# Substitutions in a minibinder against a ribonuclease H-like protein

Target, a 14.7 kDa ribonuclease H-like protein from candidate phyla bacteria: MLLLYTDGGSRGNPGPAAIGAVLYSETQQLLDFAAEYKGVLTNNQAEYLGLLAGLDLAKKHANESLTVYMDSELVVKQMKGEYKVKHPDIIPLKAKVDSILVNFSQVNFVHIERAKNKFADKLVNIALDSAANA

Starting binder, 77 residues: DEEEEEEEEELKEFFRFVKKLLKKILKELKAGIKYDEAEFLEAAKKIIREALEKGFEEEAIEVARLSVKILREMRAQ

Predicted structure:
Amino acid sequence: MLLLYTDGGSRGNPGPAAIGAVLYSETQQLLDFAAEYKGVLTNNQAEYLGLLAGLDLAKKHANESLTVYMDSELVVKQMKGEYKVKHPDIIPLKAKVDSILVNFSQVNFVHIERAKNKFADKLVNIALDSAANA
Amino acid sequence: DEEEEEEEEELKEFFRFVKKLLKKILKELKAGIKYDEAEFLEAAKKIIREALEKGFEEEAIEVARLSVKILREMRAQ
């Protein structure tokens, strides 16, 4: 089982946006991470792109089960099928996520507090700061 | 405990060395020296993993920060 923490955020809505993702083994050993500036996006777009970036890390370990931790309750509920995705900018991102999820034997989504998503959140800020200074 | 304090000091010194090395690599990249991205990333992940396992969260974040800058520089070519 893999543990995936993702985050995405923007400075403004829309605004400069970045993603962060951290992949751990079942024993909580770091396997991979990503941090990337993504351009001007809404907060929700950034969250989904963060999820996509995290899934790209995890799919190198195909046929594993996966637990995904996010501090966005909305995205978690949408991925669980509790809320419908209606926004035209999010529909294609959700479809991309769904296409990658088939590579895993089981995927669970868990909403967590932002304080428990600290490393992914730091990666977002690192990517935003790095892009601002370039 | 004296043994625990010695190990902690050794790890802090190691992470200071790693920080200096990463800053040197970044300077060398800006000067046109090339590094293998995959080998760099694997080394960085190992260092961050060790820092997190040993409770050196601030050091892990700093290695991640420098690593992101280095990866961005490698990709900017």

The target site comprised strand residues L31, D32, F33 and A35, the adjoining loop at Q29 and L30, and a helical face including K118, F119, I126 and A131. Binder helix 2 lay mainly against the loop and strand, and helix 3 against the helical face. All structures and outcomes were computed predictions, not measurements. Each design was made from, and compared with, the best design so far.

## R to A at position 49

Changing R to A at position 49 left predicted binding about the same. In helix 2, arginine had touched target L30 and hydrogen-bonded to its backbone. Alanine kept only the packing, suggesting that the bond was dispensable. Binder R72 also lost contact with target A131. The starting design was kept.

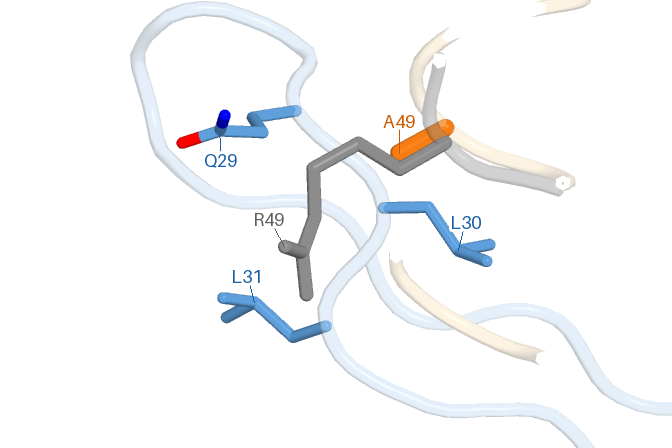
R to A at position 49, with the old side chain gray, the new one orange and target Q29, L30 and L31 blue. Only one of the repeated predictions is pictured each time, with dashes for its possible hydrogen bonds; a bond that most other predictions lack is treated as absent in the text.

## I to V at position 48, R to Q at position 49

Together, I to V at position 48 and R to Q at position 49 were strongly disfavored by the calculation, which found no reliable binding arrangement. Binder I48 had rested against target L30, F33 and F119. The shorter valine may have underfilled this hydrophobic patch, but glutamine could also have been responsible. Neither was kept.

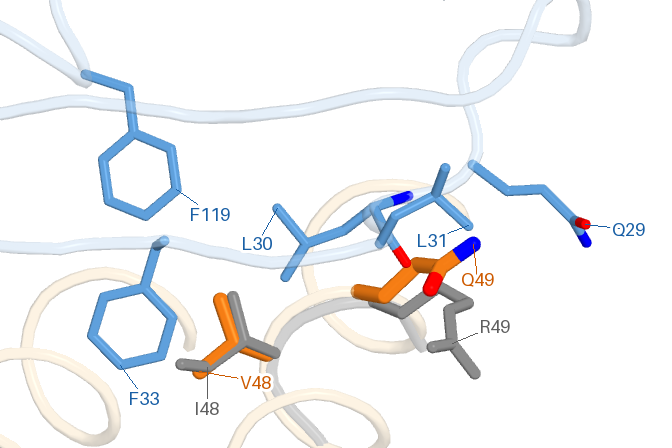
I to V at position 48 and R to Q at position 49, overlaid on the earlier pose near target L30, F33 and F119.

## I to T at position 48, L to I at position 52

With I to T at position 48 and L to I at position 52, the binder was predicted to bind much worse and could not be placed reliably. Both original residues had touched target F119. Threonine's hydroxyl or isoleucine's different branching might have disturbed that nonpolar fit. The pair was dropped.

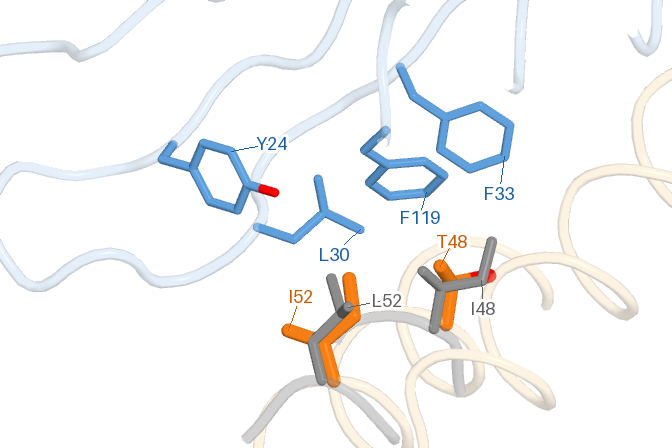
I to T at position 48 and L to I at position 52, near target L30, F33 and F119.

## R to L at position 49

The substitution R to L at position 49 was predicted to destabilize the complex greatly, leaving its geometry uncertain, and was discarded. Losing the hydrogen bond to target L30 seemed an insufficient explanation, since alanine had lost it harmlessly.

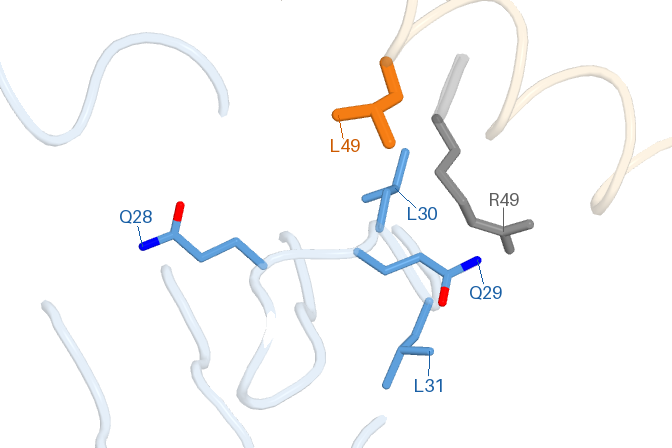
R to L at position 49, beside target Q29 and L30.

## S to K at position 67

The calculation strongly disfavored S to K at position 67, in helix 3, and yielded no dependable pose. Serine had made no consistent target contact, but a long, charged lysine may have been hard to accommodate near target F33. Serine stayed.

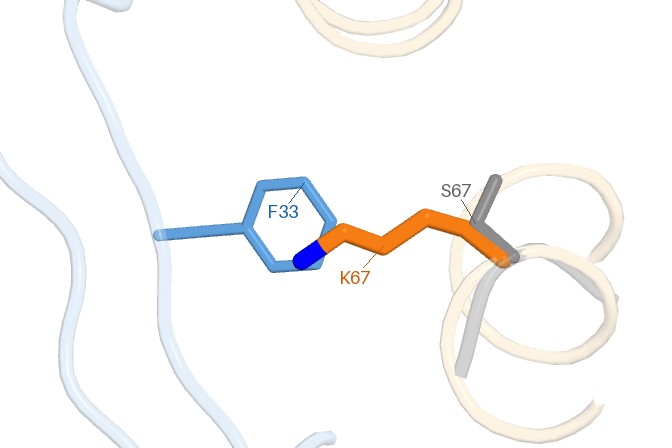
S to K at position 67, overlaid on the earlier pose near target F33.

## R to A at position 72

Changing R to A at position 72 made little difference to predicted binding and was not adopted. The contact with target A131 disappeared, so this end of helix 3 apparently contributed little.

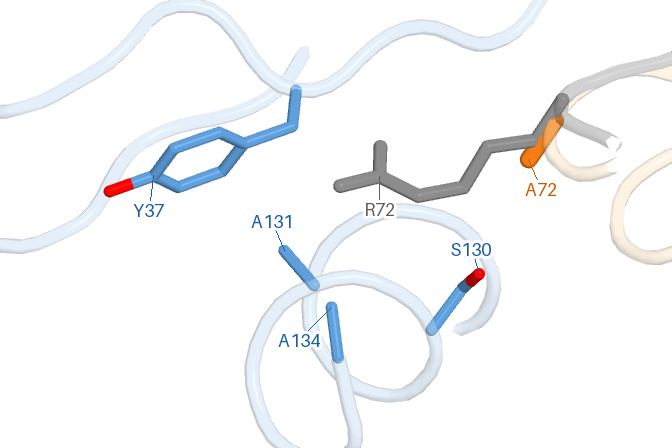
R to A at position 72, near target S130 and A131.

## K to R at position 45, E to T at position 57

Combining K to R at position 45 with E to T at position 57 was predicted to destabilize the complex severely. Binder K45 and E57 had formed salt bridges with target D32 and K118, respectively. Arginine kept the charge in a bulkier group, whereas threonine removed it. No reliable pose emerged to show which mattered, and both were dropped.

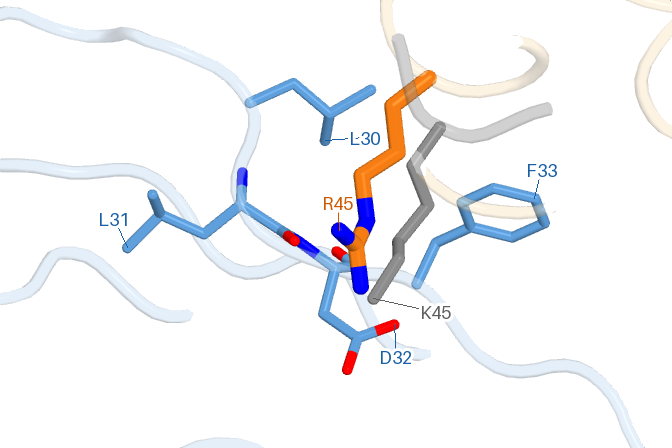
K to R at position 45, beside target D32 and F33.

## L to K at position 41, E to N at position 53

With L to K at position 41 and E to N at position 53, the binder was predicted to bind much better. Leucine had simply touched target F33; lysine hydrogen-bonded to its backbone and formed a salt bridge with target D32. Asparagine preserved the hydrogen bond to target Q29, and binder V68 gained contact with target A35. A positive charge plausibly suited the acidic strand, though neither substitution was tested alone. This became the best design so far.

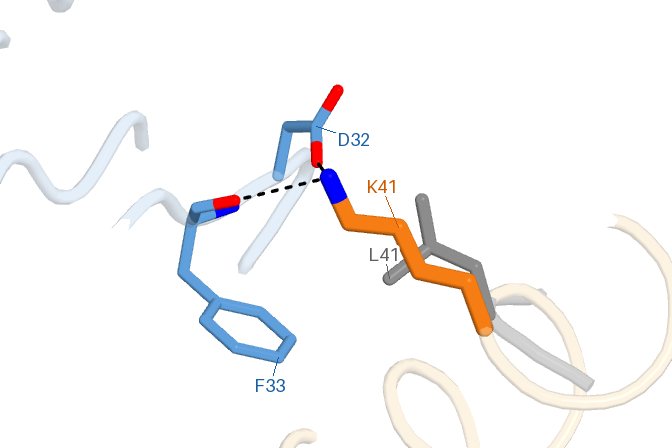
L to K at position 41, beside target D32 and F33.

## S to Y at position 67, R to M at position 72

The pair S to Y at position 67 and R to M at position 72 was strongly disfavored by the calculation. Tyrosine pressed against target F33, which serine had only grazed, while methionine retained arginine's contacts with target S130 and A131. The binder shifted, gaining some contacts along helix 2 but losing both polar interactions of its K41. The bulky ring may have displaced it. Neither substitution was kept.

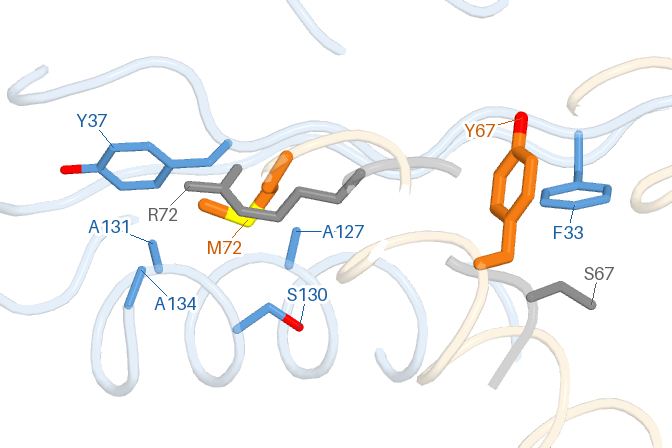
S to Y at position 67 and R to M at position 72, near target F33, S130 and A131.

## E to F at position 57

The substitution E to F at position 57 was predicted to stabilize the complex. By this stage, the glutamate in helix 3 no longer held a steady target contact. Phenylalanine lay against target K118 and F119, probably benefiting from the lysine's hydrocarbon stem and the neighboring ring. It was carried forward.

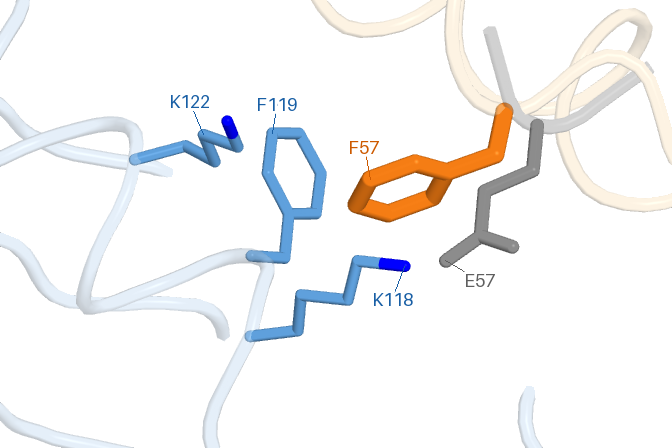
E to F at position 57, beside target K118 and F119.

## F to E at position 57, R to H at position 65

A design with F to E at position 57 and R to H at position 65 was predicted to bind far worse, with no trustworthy pose. It gave up the ring that had just helped and shortened the side chain touching target I126. Both changes may have contributed, and both were discarded.

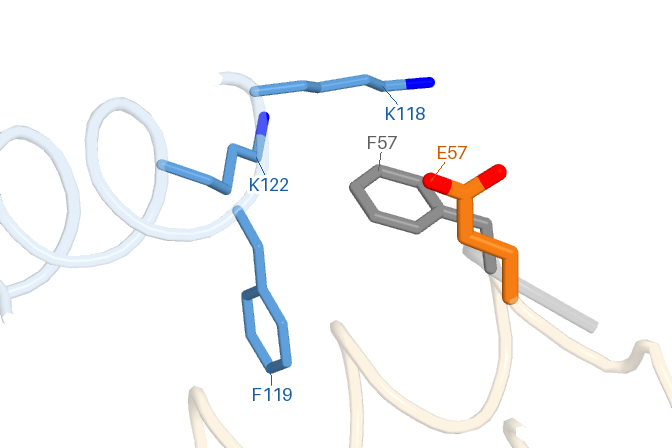
F to E at position 57, near target K118 and F119.

## R to F at position 65

Changing R to F at position 65 was predicted to destabilize the complex greatly. Both side chains touched target I126, so the contacts did not explain the loss. Arginine was retained.

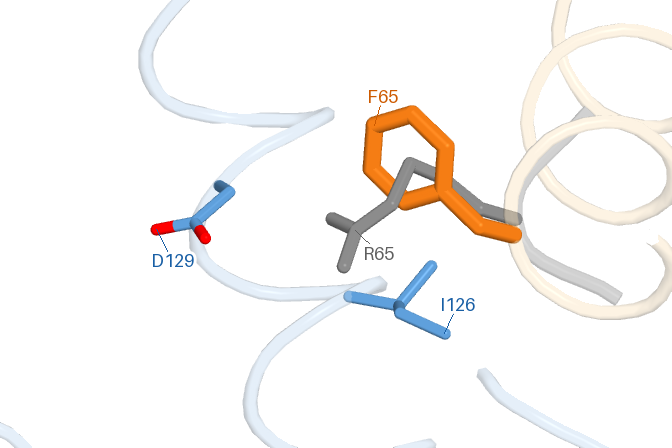
R to F at position 65, near target I126 and D129.

## R to Y at position 65

The calculation disfavored R to Y at position 65, though less sharply than phenylalanine. Contact with target I126 again persisted. Arginine's flexibility or charge may have suited this spot better than a ring, and it stayed.

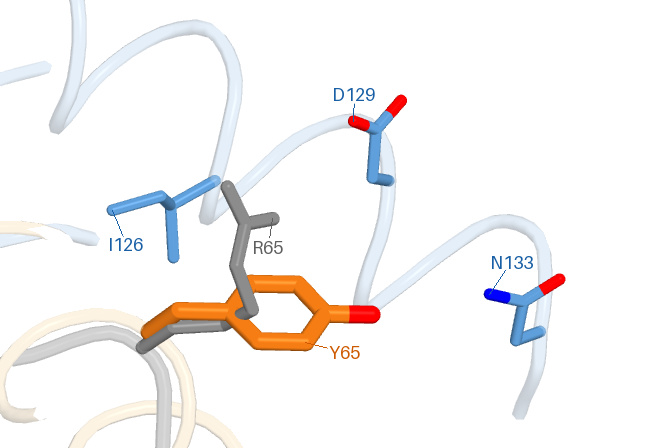
R to Y at position 65, near target I126, D129 and N133.

## A to V at position 64

With A to V at position 64, the binder was predicted to bind worse. Valine still touched target F119, but binder I48 lost that residue and binder V68 lost target A35. The extra bulk probably held the surfaces apart, so alanine remained.

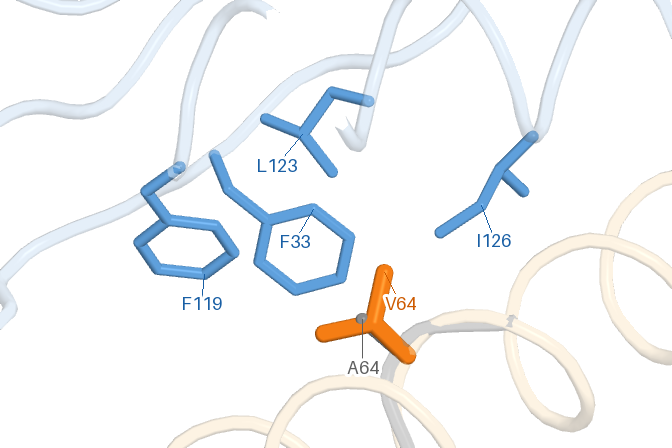
A to V at position 64, near target F33, F119, L123 and I126.

## K to Q at position 41, N to L at position 53

Together, K to Q at position 41 and N to L at position 53 were strongly disfavored by the calculation. Neither new residue engaged the target steadily, and their predecessors' polar links to target D32, F33 and Q29 vanished. Binder K45 also lost a hydrogen bond to the target L31 backbone, and binder V68 left target A35. These losses plausibly explained the outcome, and the pair was dropped.

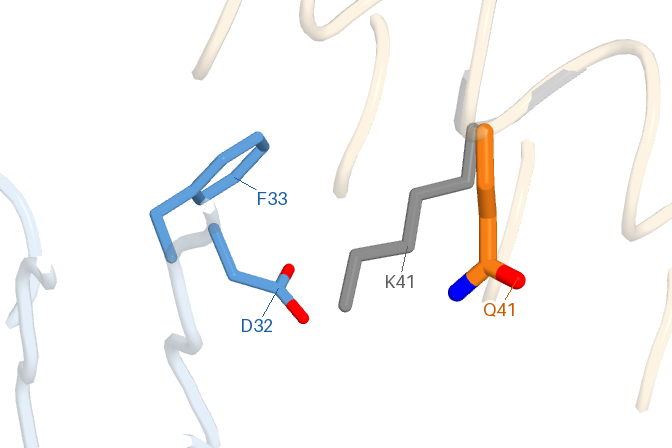
K to Q at position 41, beside target D32 and F33.

## K to V at position 45

The substitution K to V at position 45 was predicted to stabilize the complex. Valine gave up the salt bridge with target D32 and the hydrogen bond to L31, instead nestling against target L30, L31 and F33. Binder K41 and L52 gained packing against target F33 and L30, respectively. With K41 already pairing with the aspartate, a compact nonpolar residue apparently served better here. Valine was carried forward.

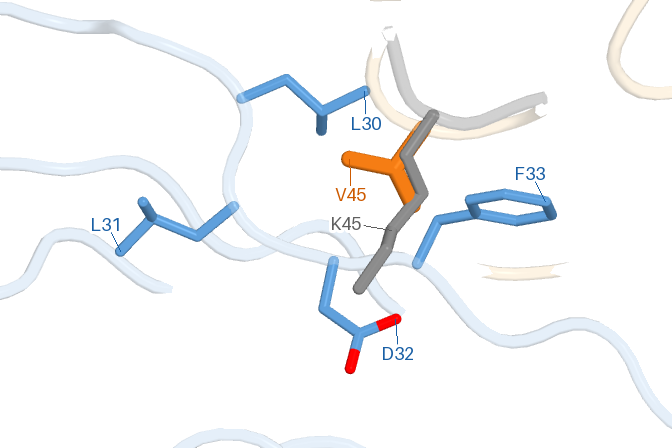
K to V at position 45, beside target L30, L31, D32 and F33.

## R to N at position 49

Changing R to N at position 49 left predicted binding essentially unchanged. Asparagine kept the interactions with target L30 and added packing and a hydrogen bond with target Q29, while binder L52 lost contact with L30. The exchange brought no clear benefit, and arginine stayed.

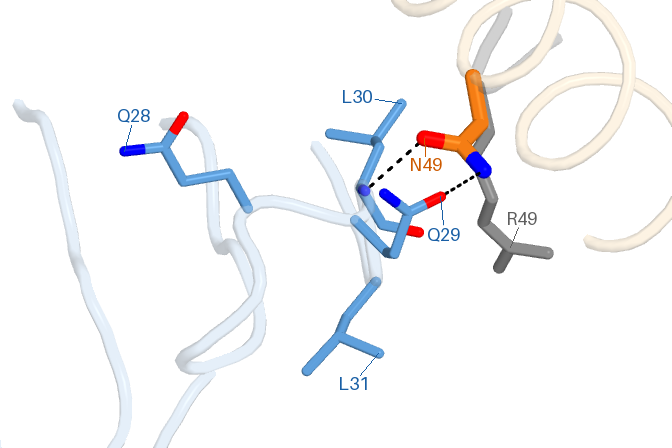
R to N at position 49, beside target Q29 and L30.

## F to L at position 57

The calculation disfavored F to L at position 57. Leucine only brushed target K118 and no longer reached F119, suggesting that hydrophobicity without the ring's reach was insufficient. Phenylalanine was kept.

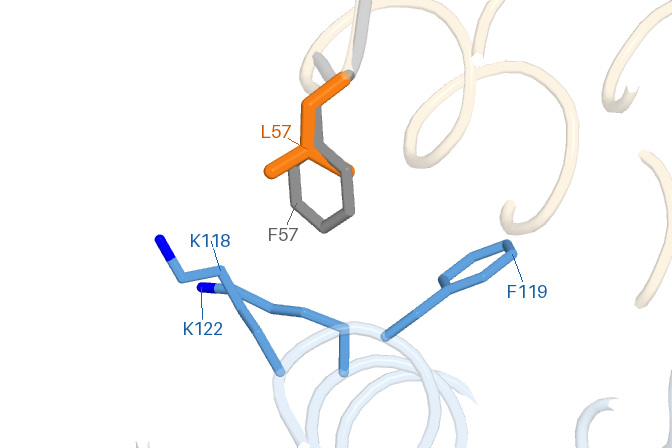
F to L at position 57, near target K118 and F119.

## K to S at position 69

The substitution K to S at position 69 was neutral in the calculation and was not adopted. Both residues made only glancing contact with target S130, consistent with a peripheral position in helix 3.

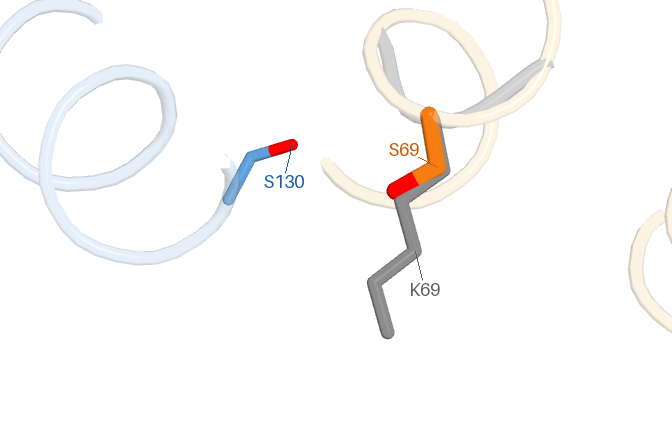
K to S at position 69, near target S130.

## The resulting design

The best design overall carried L to K at position 41, K to V at position 45, E to N at position 53 and E to F at position 57. It was predicted to bind much better than the starting binder, with a confidently modelled interface.

Final binder: DEEEEEEEEELKEFFRFVKKLLKKILKELKAGIKYDEAEFKEAAVKIIREALNKGFFEEAIEVARLSVKILREMRAQ

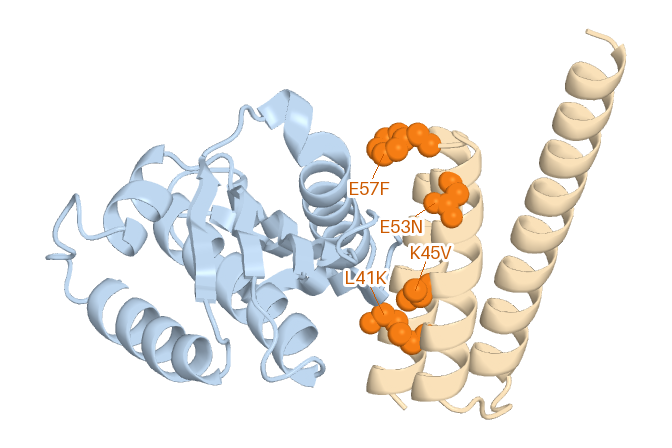
The final complex, with the target pale blue, the binder pale orange and the substituted side chains as orange spheres.

## What the predictions favored

The predictions favored a close-fitting nonpolar core over target L30, F33 and F119, supplied by binder V45, I48, L52, I61 and a small A64, with an aromatic F57 reaching target K118 and F119. Polar partners flanked it: binder K41 for target D32 and the F33 backbone, and binder N53 for target Q29, although these were only tested together. Binder R65 and V68 covered target I126.

Alanine or asparagine at binder position 49, serine at 69 and alanine at 72 were tolerated. The calculations argued against leucine at 49 or 57, extra bulk at 64, aromatic rings at 65 and lysine at 67. Smaller residues at 48 and tyrosine at 67 also warranted caution, though they appeared only in paired substitutions.